# Designing a minibinder against a Vulcanisaeta RelE family toxin

The target is a RelE family toxin from a type II toxin-antitoxin system of Vulcanisaeta.

Target sequence: MSEYSVRFTRKAKKTLDNLPNDVRNRILARINELIINPICEKRLKGRLERLCRMRIGDYRVVYLIDHENQVVVIIDIGKRENIYDRL

Starting minibinder, 85 residues: DPSSEEEYVDKGFDDYIFISNVAVEELKKEAKKKGFSDEEYEKKYKKVLDKATKFWLKQLLNNEKELTKKEIRKKVRKKVKKLLQ

The two are predicted to dock like this:
């Protein structure tokens, strides 16, 4: 039985490290749940349909589940407007 | 000389958007040349997005040196053309 690992983009890691401790810990707890049960809670739209999103308070976490390599990649962490406006 | 002068900022999301845009641009060129039906275009679109996503993942997961936008465009176009031949 293989375990999923987690990887962060540089931007996502930097954002995570700069969050207040309470918010960071809540996001880390949700990521830990995700690597135990790797499901896509909500797919993004259009060109981003391979990507998934979860919400923690006012923050969104964009991620990709790569079942082939058994890794969850945390792509971006931010408030709603920063993520959706890039398209 | 892109290897010696460029500082590539890895934004993650911006890279994914750029790579997918390059891939879809190439798909549109090939669709026009070959006259894809709407049905074939949608099938190829999904495959092209999968290829772009895998390319992006390899750059991220393998800790490879950062590529410039010019290098990315060249490599992605080549992969899409091969996929569609």
């Amino acid at each position: 039985m293989s375990e999923y690992s987690v990887r962060f983009t540089r931007k996502a890691k930097k954002t995570l490290d700069n969050l207040p401790n309470d918010v960071r810990n809540r996001i880390l707890a949700r990521i830990n749940e995700l690597i135990i049960n790797p499901i896509c809670e909500k797919r993004l739209k259009g060109r981003l349909e391979r990507l998934c999103r979860m919400r923690i308070g006012d923050y969104r976490v964009v991620y990709l589940i790569d079942h082939e390599n058994q890794v969850v990649v945390i792509i971006d962490i931010g408030k709603r407007e920063n993520i959706y406006d890039r398209l | 000389d892109p290897s010696s002068e460029e500082e590539y900022v890895d934004k993650g999301f911006d890279d994914y958007i750029f790579i997918s845009n390059v891939a879809v641009e190439e798909l549109k060129k090939e669709a026009k040349k070959k006259g894809f039906s709407d049905e074939e275009y949608e099938k190829k679109y999904k495959k092209v997005l999968d290829k772009a996503t895998k390319f992006w993942l390899k750059q991220l997961l393998n800790n490879e040196k950062e590529l410039t936008k010019k290098e990315i465009r060249k490599k992605v176009r080549k992969k899409v053309k091969k996929l569609l031949q």

The site spans target strands carrying the hydrophobic Val62, Leu64, Val73 and Ile75, and a loop running from Gly46 to Leu51. It also includes charged residues such as Arg47, Arg50, Asp66, Glu68 and Arg86. The binder faces it mainly with helices 2 and 3.

All structures here are computed models, and the binding outcomes are predicted from them rather than measured. Each variant is built on, and compared with, the best design so far, called the baseline.

## 1. p.Asp10Gln and p.Tyr16Asp

Binder Asp10, in a loop, forms a salt bridge with target Arg10, while Tyr16 in helix 2 rests on target Leu48 and Leu51. Under these swaps, the interface is predicted to become weaker, so the starting design stays. The variant cannot be placed reliably on the target. Losing a charge pair or putting a carboxylate against leucines could each be responsible.

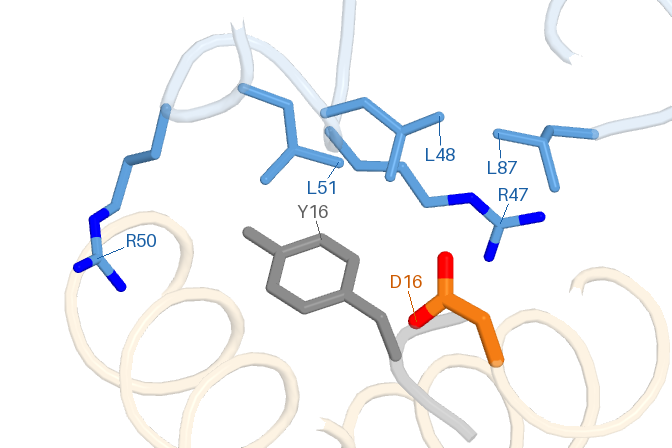
The p.Tyr16Asp swap, with the old side chain in gray, the new one in orange, and target Arg47, Leu48, Arg50, Leu51 and Leu87 in blue. The close-ups each come from a single predicted structure, whose polar contacts are dashed; the discussion ignores those that don't recur across predictions.

## 2. p.Phe13Leu and p.Lys54Arg

Phe13 in binder helix 2 lies against target Leu48, Leu51, Ile75, Asp76 and Arg86, and Lys54 in helix 3 grazes target Glu68. The variant is predicted to be strongly affinity-enhancing and becomes the baseline. Leu13 keeps target Ile75 and Asp76, Arg54 still only grazes Glu68, and binder Ser20 leaves target Arg47. The contacts do not explain the gain. Leucine may fit more easily than a rigid ring, but neither swap is isolated.

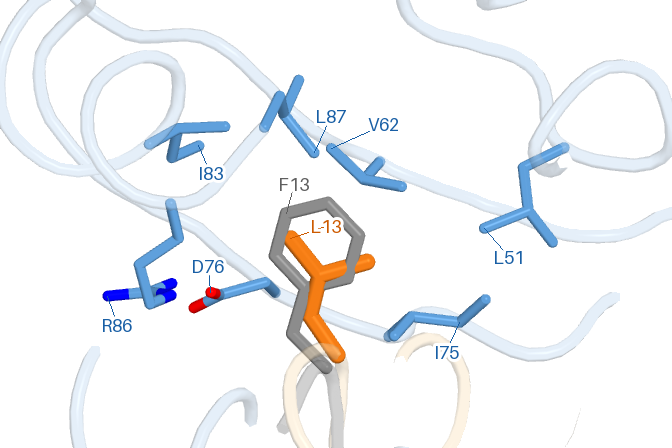
The p.Phe13Leu swap among target residues including Leu51, Ile75, Asp76 and Arg86.

## 3. p.Asn21Gln and p.Lys46Gln

Asn21 in binder helix 2 touches and hydrogen-bonds to target Arg47, and Lys46 in helix 3 has a backbone hydrogen bond with target Arg50. The modeled complex suggests that the pair tightens binding, and both swaps are carried forward.

Gln46 keeps the backbone bond and adds hydrogen bonds to target Glu49 and Arg50, while Gln21 touches Arg47 without bonding. Binder Leu49 gains target Arg50, and binder Lys28 no longer sits near the like charge of Arg47. A neutral amide, able to donate and accept hydrogen bonds, plausibly suits this loop of mixed charge, though either swap may contribute.

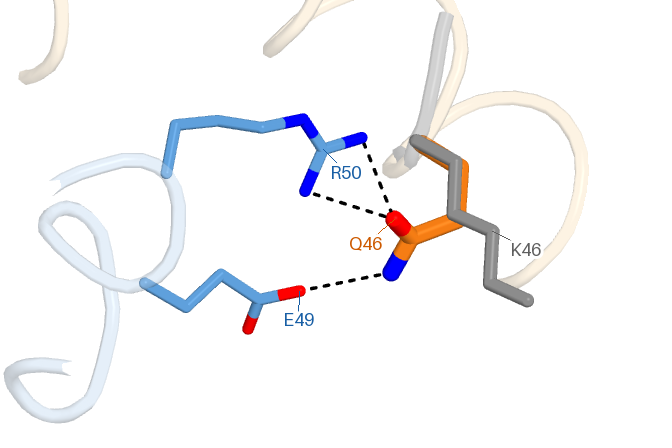
The p.Lys46Gln swap beside target Glu49 and Arg50.

## 4. p.Tyr45Asn and p.Leu49Ala

In binder helix 3, Tyr45 brushes target Gly46, Arg47 and Glu49, while Leu49 sits against target Arg47, Glu49 and Arg50. Under these swaps, the interface is expected to become much weaker, and both are dropped. Asn45 has no lasting contact, Ala49 scarcely reaches Arg50, and binder Gln21 and Val24 lose Arg47. The smaller side chains probably leave the target loop poorly supported.

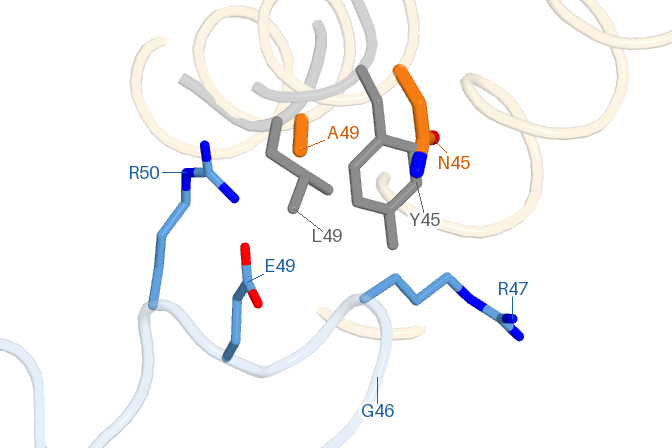
The p.Leu49Ala and p.Tyr45Asn swaps by target Gly46, Arg47, Glu49 and Arg50.

## 5. p.Leu13Gln and p.Leu60Phe

Binder Leu13 now touches target Ile75, Asp76 and Leu87, and Leu60 in helix 3 meets target Thr9 and Val73. The variant is predicted to be affinity-lowering, so the baseline stands. Phe60 adds target Arg7 and Phe8, while Gln13 loses Leu87. A polar amide beside Ile75 may cost more than any benefit from the ring, but this pair cannot separate the effects.

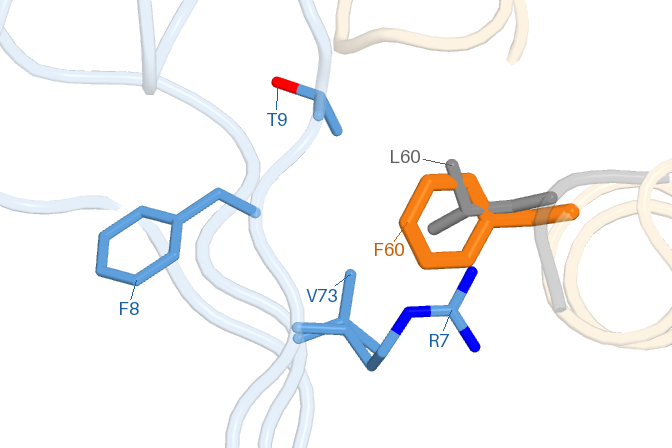
The p.Leu60Phe swap with target Arg7, Phe8, Thr9 and Val73.

## 6. p.Ile17Val and p.Thr53Lys

Ile17 in binder helix 2 touches target Leu48, and Thr53 in helix 3 touches target Leu64. The modeled complex suggests that these swaps loosen binding greatly, and neither is kept. Both contacts survive, Lys53 also meets target Arg50, and binder Val24 loses target Arg47. A positive charge between a leucine and an arginine is a likely burden, although trimming position 17 may add to it.

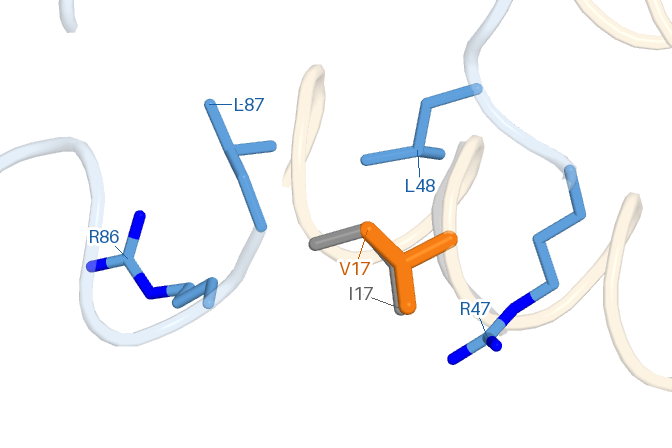
The p.Ile17Val swap near target Arg47, Leu48, Arg86 and Leu87.

## 7. p.Tyr16Gly and p.Leu57Ala

Binder Tyr16 covers target Leu48 and Leu51, and Leu57 in helix 3 lies on target Leu64 and Asp66. Under these swaps, the predicted interface becomes much weaker, and the baseline holds. No dependable arrangement of the complex emerges. Both helices give up hydrophobic surface, and glycine may also destabilize helix 2.

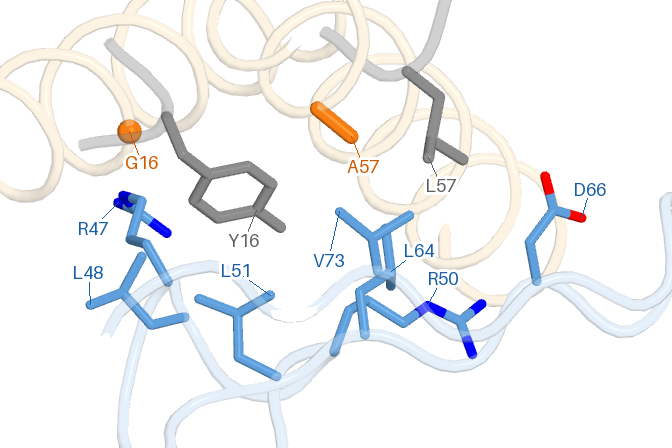
The p.Tyr16Gly and p.Leu57Ala swaps with target residues including Leu48, Leu51, Leu64 and Asp66.

## 8. p.Tyr8Phe and p.Gln46Lys

Tyr8, in a binder loop, leans on target Arg10, and binder Gln46 hydrogen-bonds to target Glu49 and Arg50. The variant is computed to be affinity-lowering and is set aside. Phe8 has no stable contact, Lys46 retains only the backbone bond to Arg50, and binder Leu49 loses that arginine. The losses at either swapped position could account for the decline.

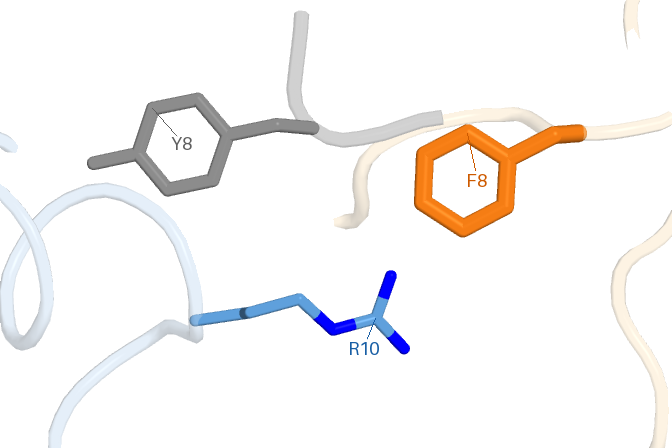
The p.Tyr8Phe swap near target Arg10, with the old binder laid onto the new pose.

## 9. p.Tyr8Phe

Binder Tyr8, which touches target Arg10, now loses its hydroxyl with no other swap. The modeled complex suggests that binding is essentially unchanged, and the baseline keeps tyrosine. Phe8 again has no stable contact, so this touch on Arg10 seems dispensable. That points to p.Gln46Lys as the cost in variant 8, and supports the value of the glutamine's hydrogen bonds.

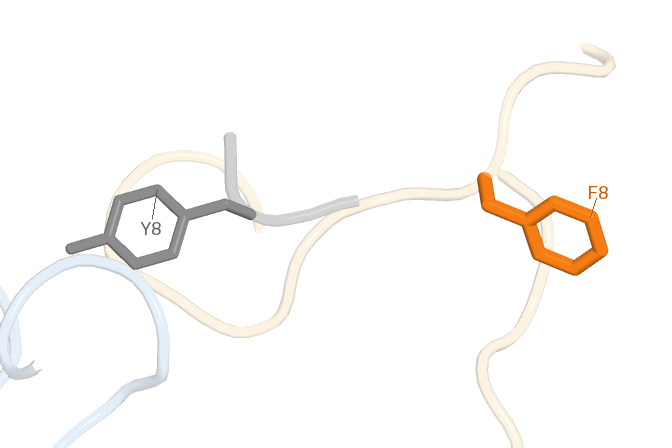
The p.Tyr8Phe swap, with the old binder laid onto the new pose and no target residue close enough to draw.

## 10. p.Glu7Gln and p.Ile17Ser

Glu7, in a binder loop, has no regular target partner, while binder Ile17 touches target Leu48. Under these swaps, the interface is predicted to become neither clearly stronger nor weaker, so neither is adopted. Gln7 stays unengaged. Binder Ser17 and Ser20 form hydrogen bonds with target Arg47, as Val24 loses touch with it. The new polar bonds may offset the lost hydrophobic contact.

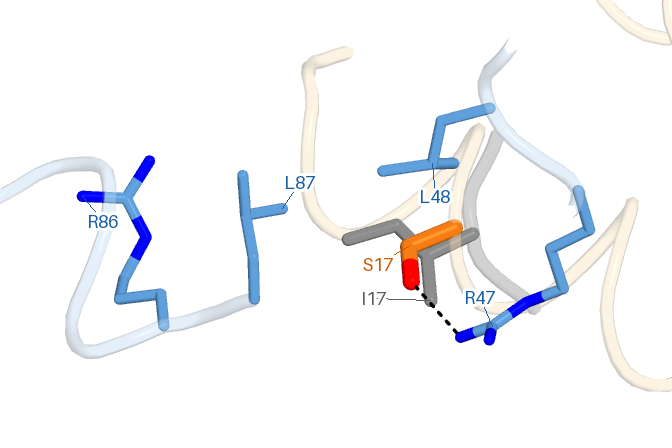
The p.Ile17Ser swap near target Arg47, Leu48, Arg86 and Leu87.

## 11. p.Asp14Glu and p.Leu49Tyr

Asp14 in binder helix 2 forms a salt bridge with target Arg86, and binder Leu49 rests on target Arg47, Glu49 and Arg50. The variant is predicted to be strongly affinity-lowering and is discarded. Its placement is too uncertain to read contacts from. Tyrosine may crowd the loop, or the longer acid may misalign the salt bridge.

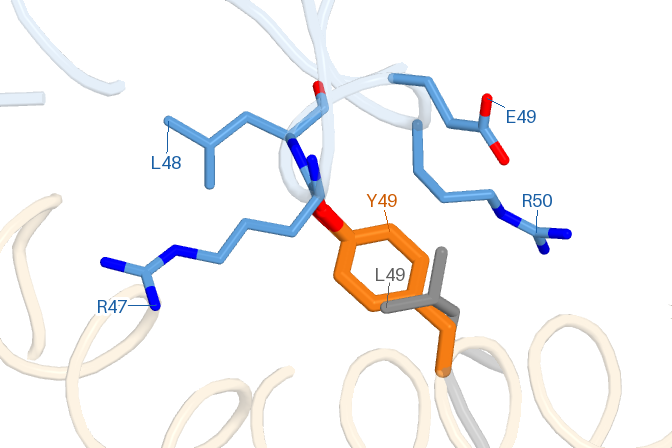
The p.Leu49Tyr swap beside target Arg47, Leu48, Glu49 and Arg50.

## 12. p.Tyr16Phe and p.Arg54Met

Binder Tyr16 lies on target Leu48 and Leu51, and in this baseline binder Arg54 forms salt bridges with target Asp66 and Glu68. The modeled complex suggests much looser binding, so the baseline remains. Phe16 keeps both leucines, but Met54 has no lasting contact. Binder Asp10 gains a salt bridge with target Arg10. The lost charge pairs at position 54 are the likelier cause, though the tyrosine hydroxyl could matter too.

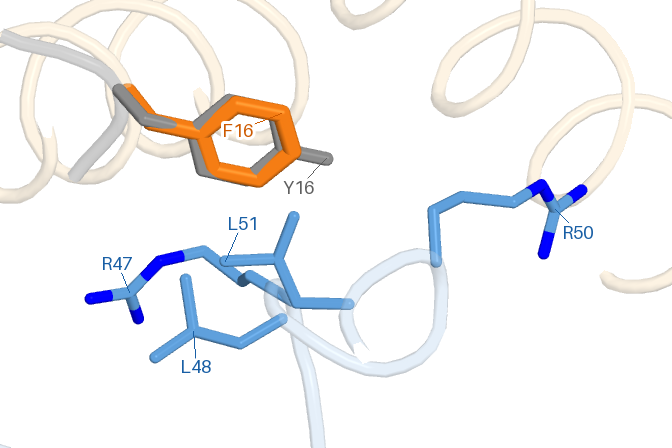
The p.Tyr16Phe swap with target Arg47, Leu48, Arg50 and Leu51.

## 13. p.Trp56Arg and p.Leu57Arg

In binder helix 3, Trp56 covers target Leu64, Val73 and Ile75, and Leu57 meets target Leu64 and Asp66. Under these swaps, the interface is expected to become far weaker, and both are rejected. The model finds no trustworthy binding position. Burying two charged groups against hydrophobic strand residues is probably too costly, even with Asp66 nearby.

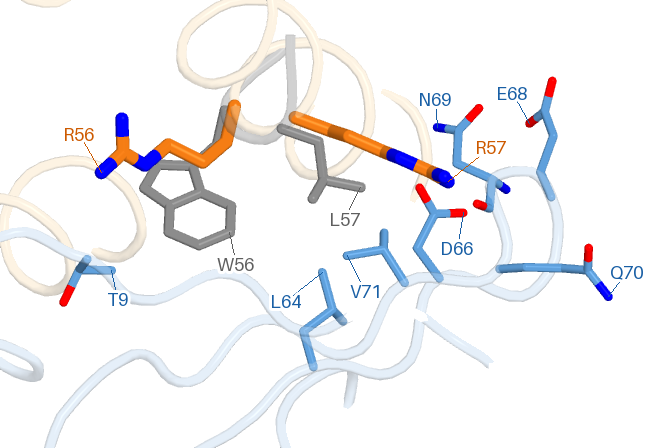
The p.Trp56Arg and p.Leu57Arg swaps, laid onto the earlier design's pose, near target residues including Thr9, Leu64 and Asp66.

## 14. p.Asp14Gln and p.Tyr16Trp

Binder Asp14 pairs with target Arg86, and binder Tyr16 sits on target Leu48 and Leu51. The variant is predicted to be sharply affinity-lowering and is not kept. The complex is again too uncertain to interpret. Glutamine cannot form the salt bridge, and tryptophan may be too bulky for the space beside the leucines.

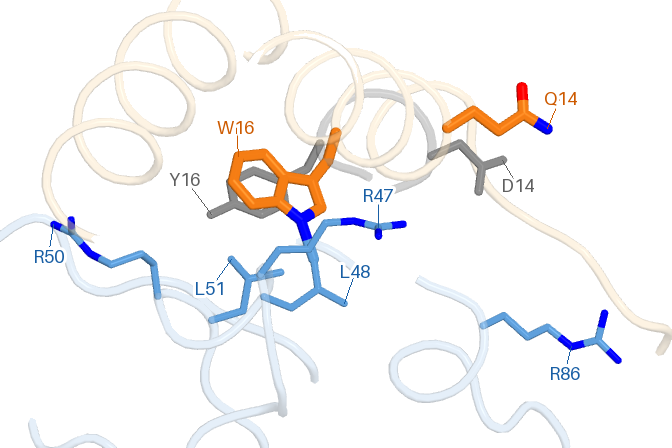
The p.Tyr16Trp and p.Asp14Gln swaps with target Arg47, Leu48, Arg50, Leu51 and Arg86.

## 15. p.Leu13Val

Binder Leu13 contacts target Ile75, Asp76 and Leu87. The modeled complex suggests that valine loosens binding greatly, so leucine stays. Val13 trades Leu87 for target Val62, and binder Thr53 and Trp56 both lose target Leu64. New salt bridges from binder Asp10 and Glu66 to target Arg10 do not compensate. Valine is shorter and branches next to the backbone, which may alter how both helices settle. Being hydrophobic is apparently not enough here.

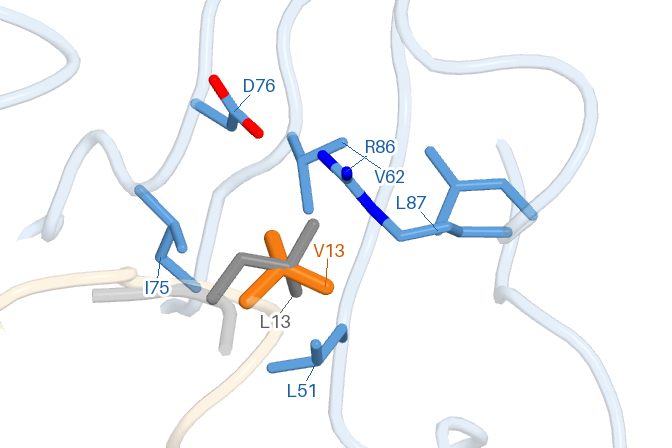
The p.Leu13Val swap among target residues including Val62, Ile75, Asp76 and Leu87.

## 16. p.Leu60Phe

Binder Leu60 touches target Thr9 and Val73. Under this swap alone, the interface is predicted to become stronger, and the variant becomes the baseline. Phe60 keeps both partners and adds target Arg7 and Phe8. Binder Trp56 gains Thr9, binder Glu66 pairs with target Arg10, and binder Leu61 loses Arg7. The broad ring probably covers this patch more fully. By inference, p.Leu13Gln is the liability in variant 5.

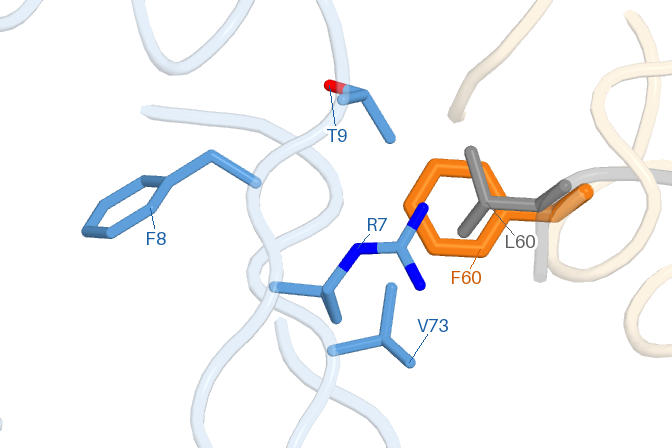
The p.Leu60Phe swap beside target Arg7, Phe8, Thr9 and Val73.

## 17. p.Asp50Trp

Asp50 in binder helix 3 forms a salt bridge with target Arg50. The variant is predicted to be strongly affinity-lowering, so aspartate stays. Trp50 lies against the arginine but cannot pair with its charge. Binder Gln46 loses its side-chain hydrogen bond to Arg50, and binder Leu49 loses contact with it too. The aspartate seems to hold that arginine where its neighbors can reach it.

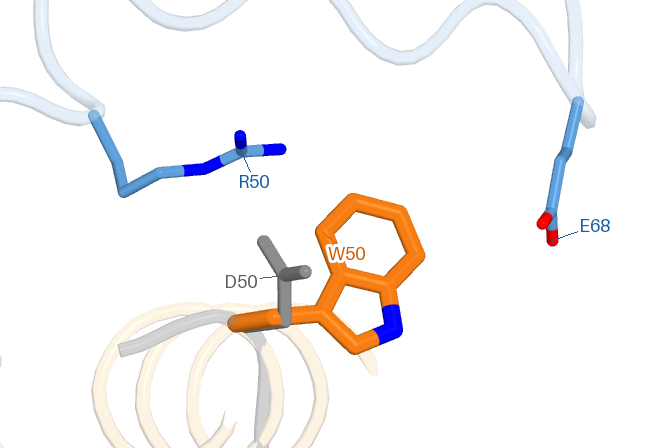
The p.Asp50Trp swap near target Arg50 and Glu68.

## The final design

The best design is variant 16, which carries p.Phe13Leu, p.Asn21Gln, p.Lys46Gln, p.Lys54Arg and p.Leu60Phe. It is predicted to bind far better than the start, and its interface is modeled with confidence.

Final sequence: DPSSEEEYVDKGLDDYIFISQVAVEELKKEAKKKGFSDEEYEKKYQKVLDKATRFWLKQFLNNEKELTKKEIRKKVRKKVKKLLQ

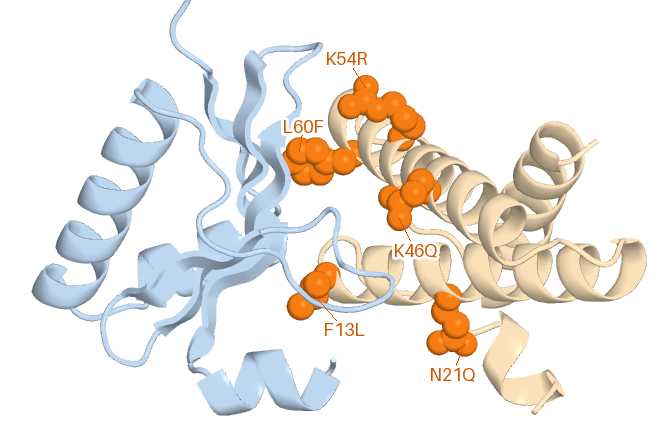
The whole final complex, with the target in pale blue, the binder in pale orange, and side chains that differ from the start as orange spheres.

## What this target wants from a binder

Over the target's strands, the predictions favor well-fitted hydrophobic side chains. Single swaps support binder Leu13 against target Ile75, and binder Phe60 across target Arg7, Phe8, Thr9 and Val73. Paired swaps suggest, less directly, keeping binder Trp56 and Leu57 over target Leu64, and binder Tyr16 and Leu49 against the target loop.

Around this core, they favor matched polar partners. The best supported are binder Asp50 for target Arg50, and binder Gln46 for target Glu49 and Arg50. Binder Arg54 facing target Asp66 and Glu68, and binder Asp14 facing target Arg86, probably help as well. Binder positions 7, 8 and 17 appear to tolerate some change.

The predictions argue against valine or glutamine at binder position 13 and against trading the Asp50 salt bridge for bulk. With less certainty, they also disfavor shrinking or enlarging binder residues 16 and 49, and placing charges against the target's hydrophobic patches.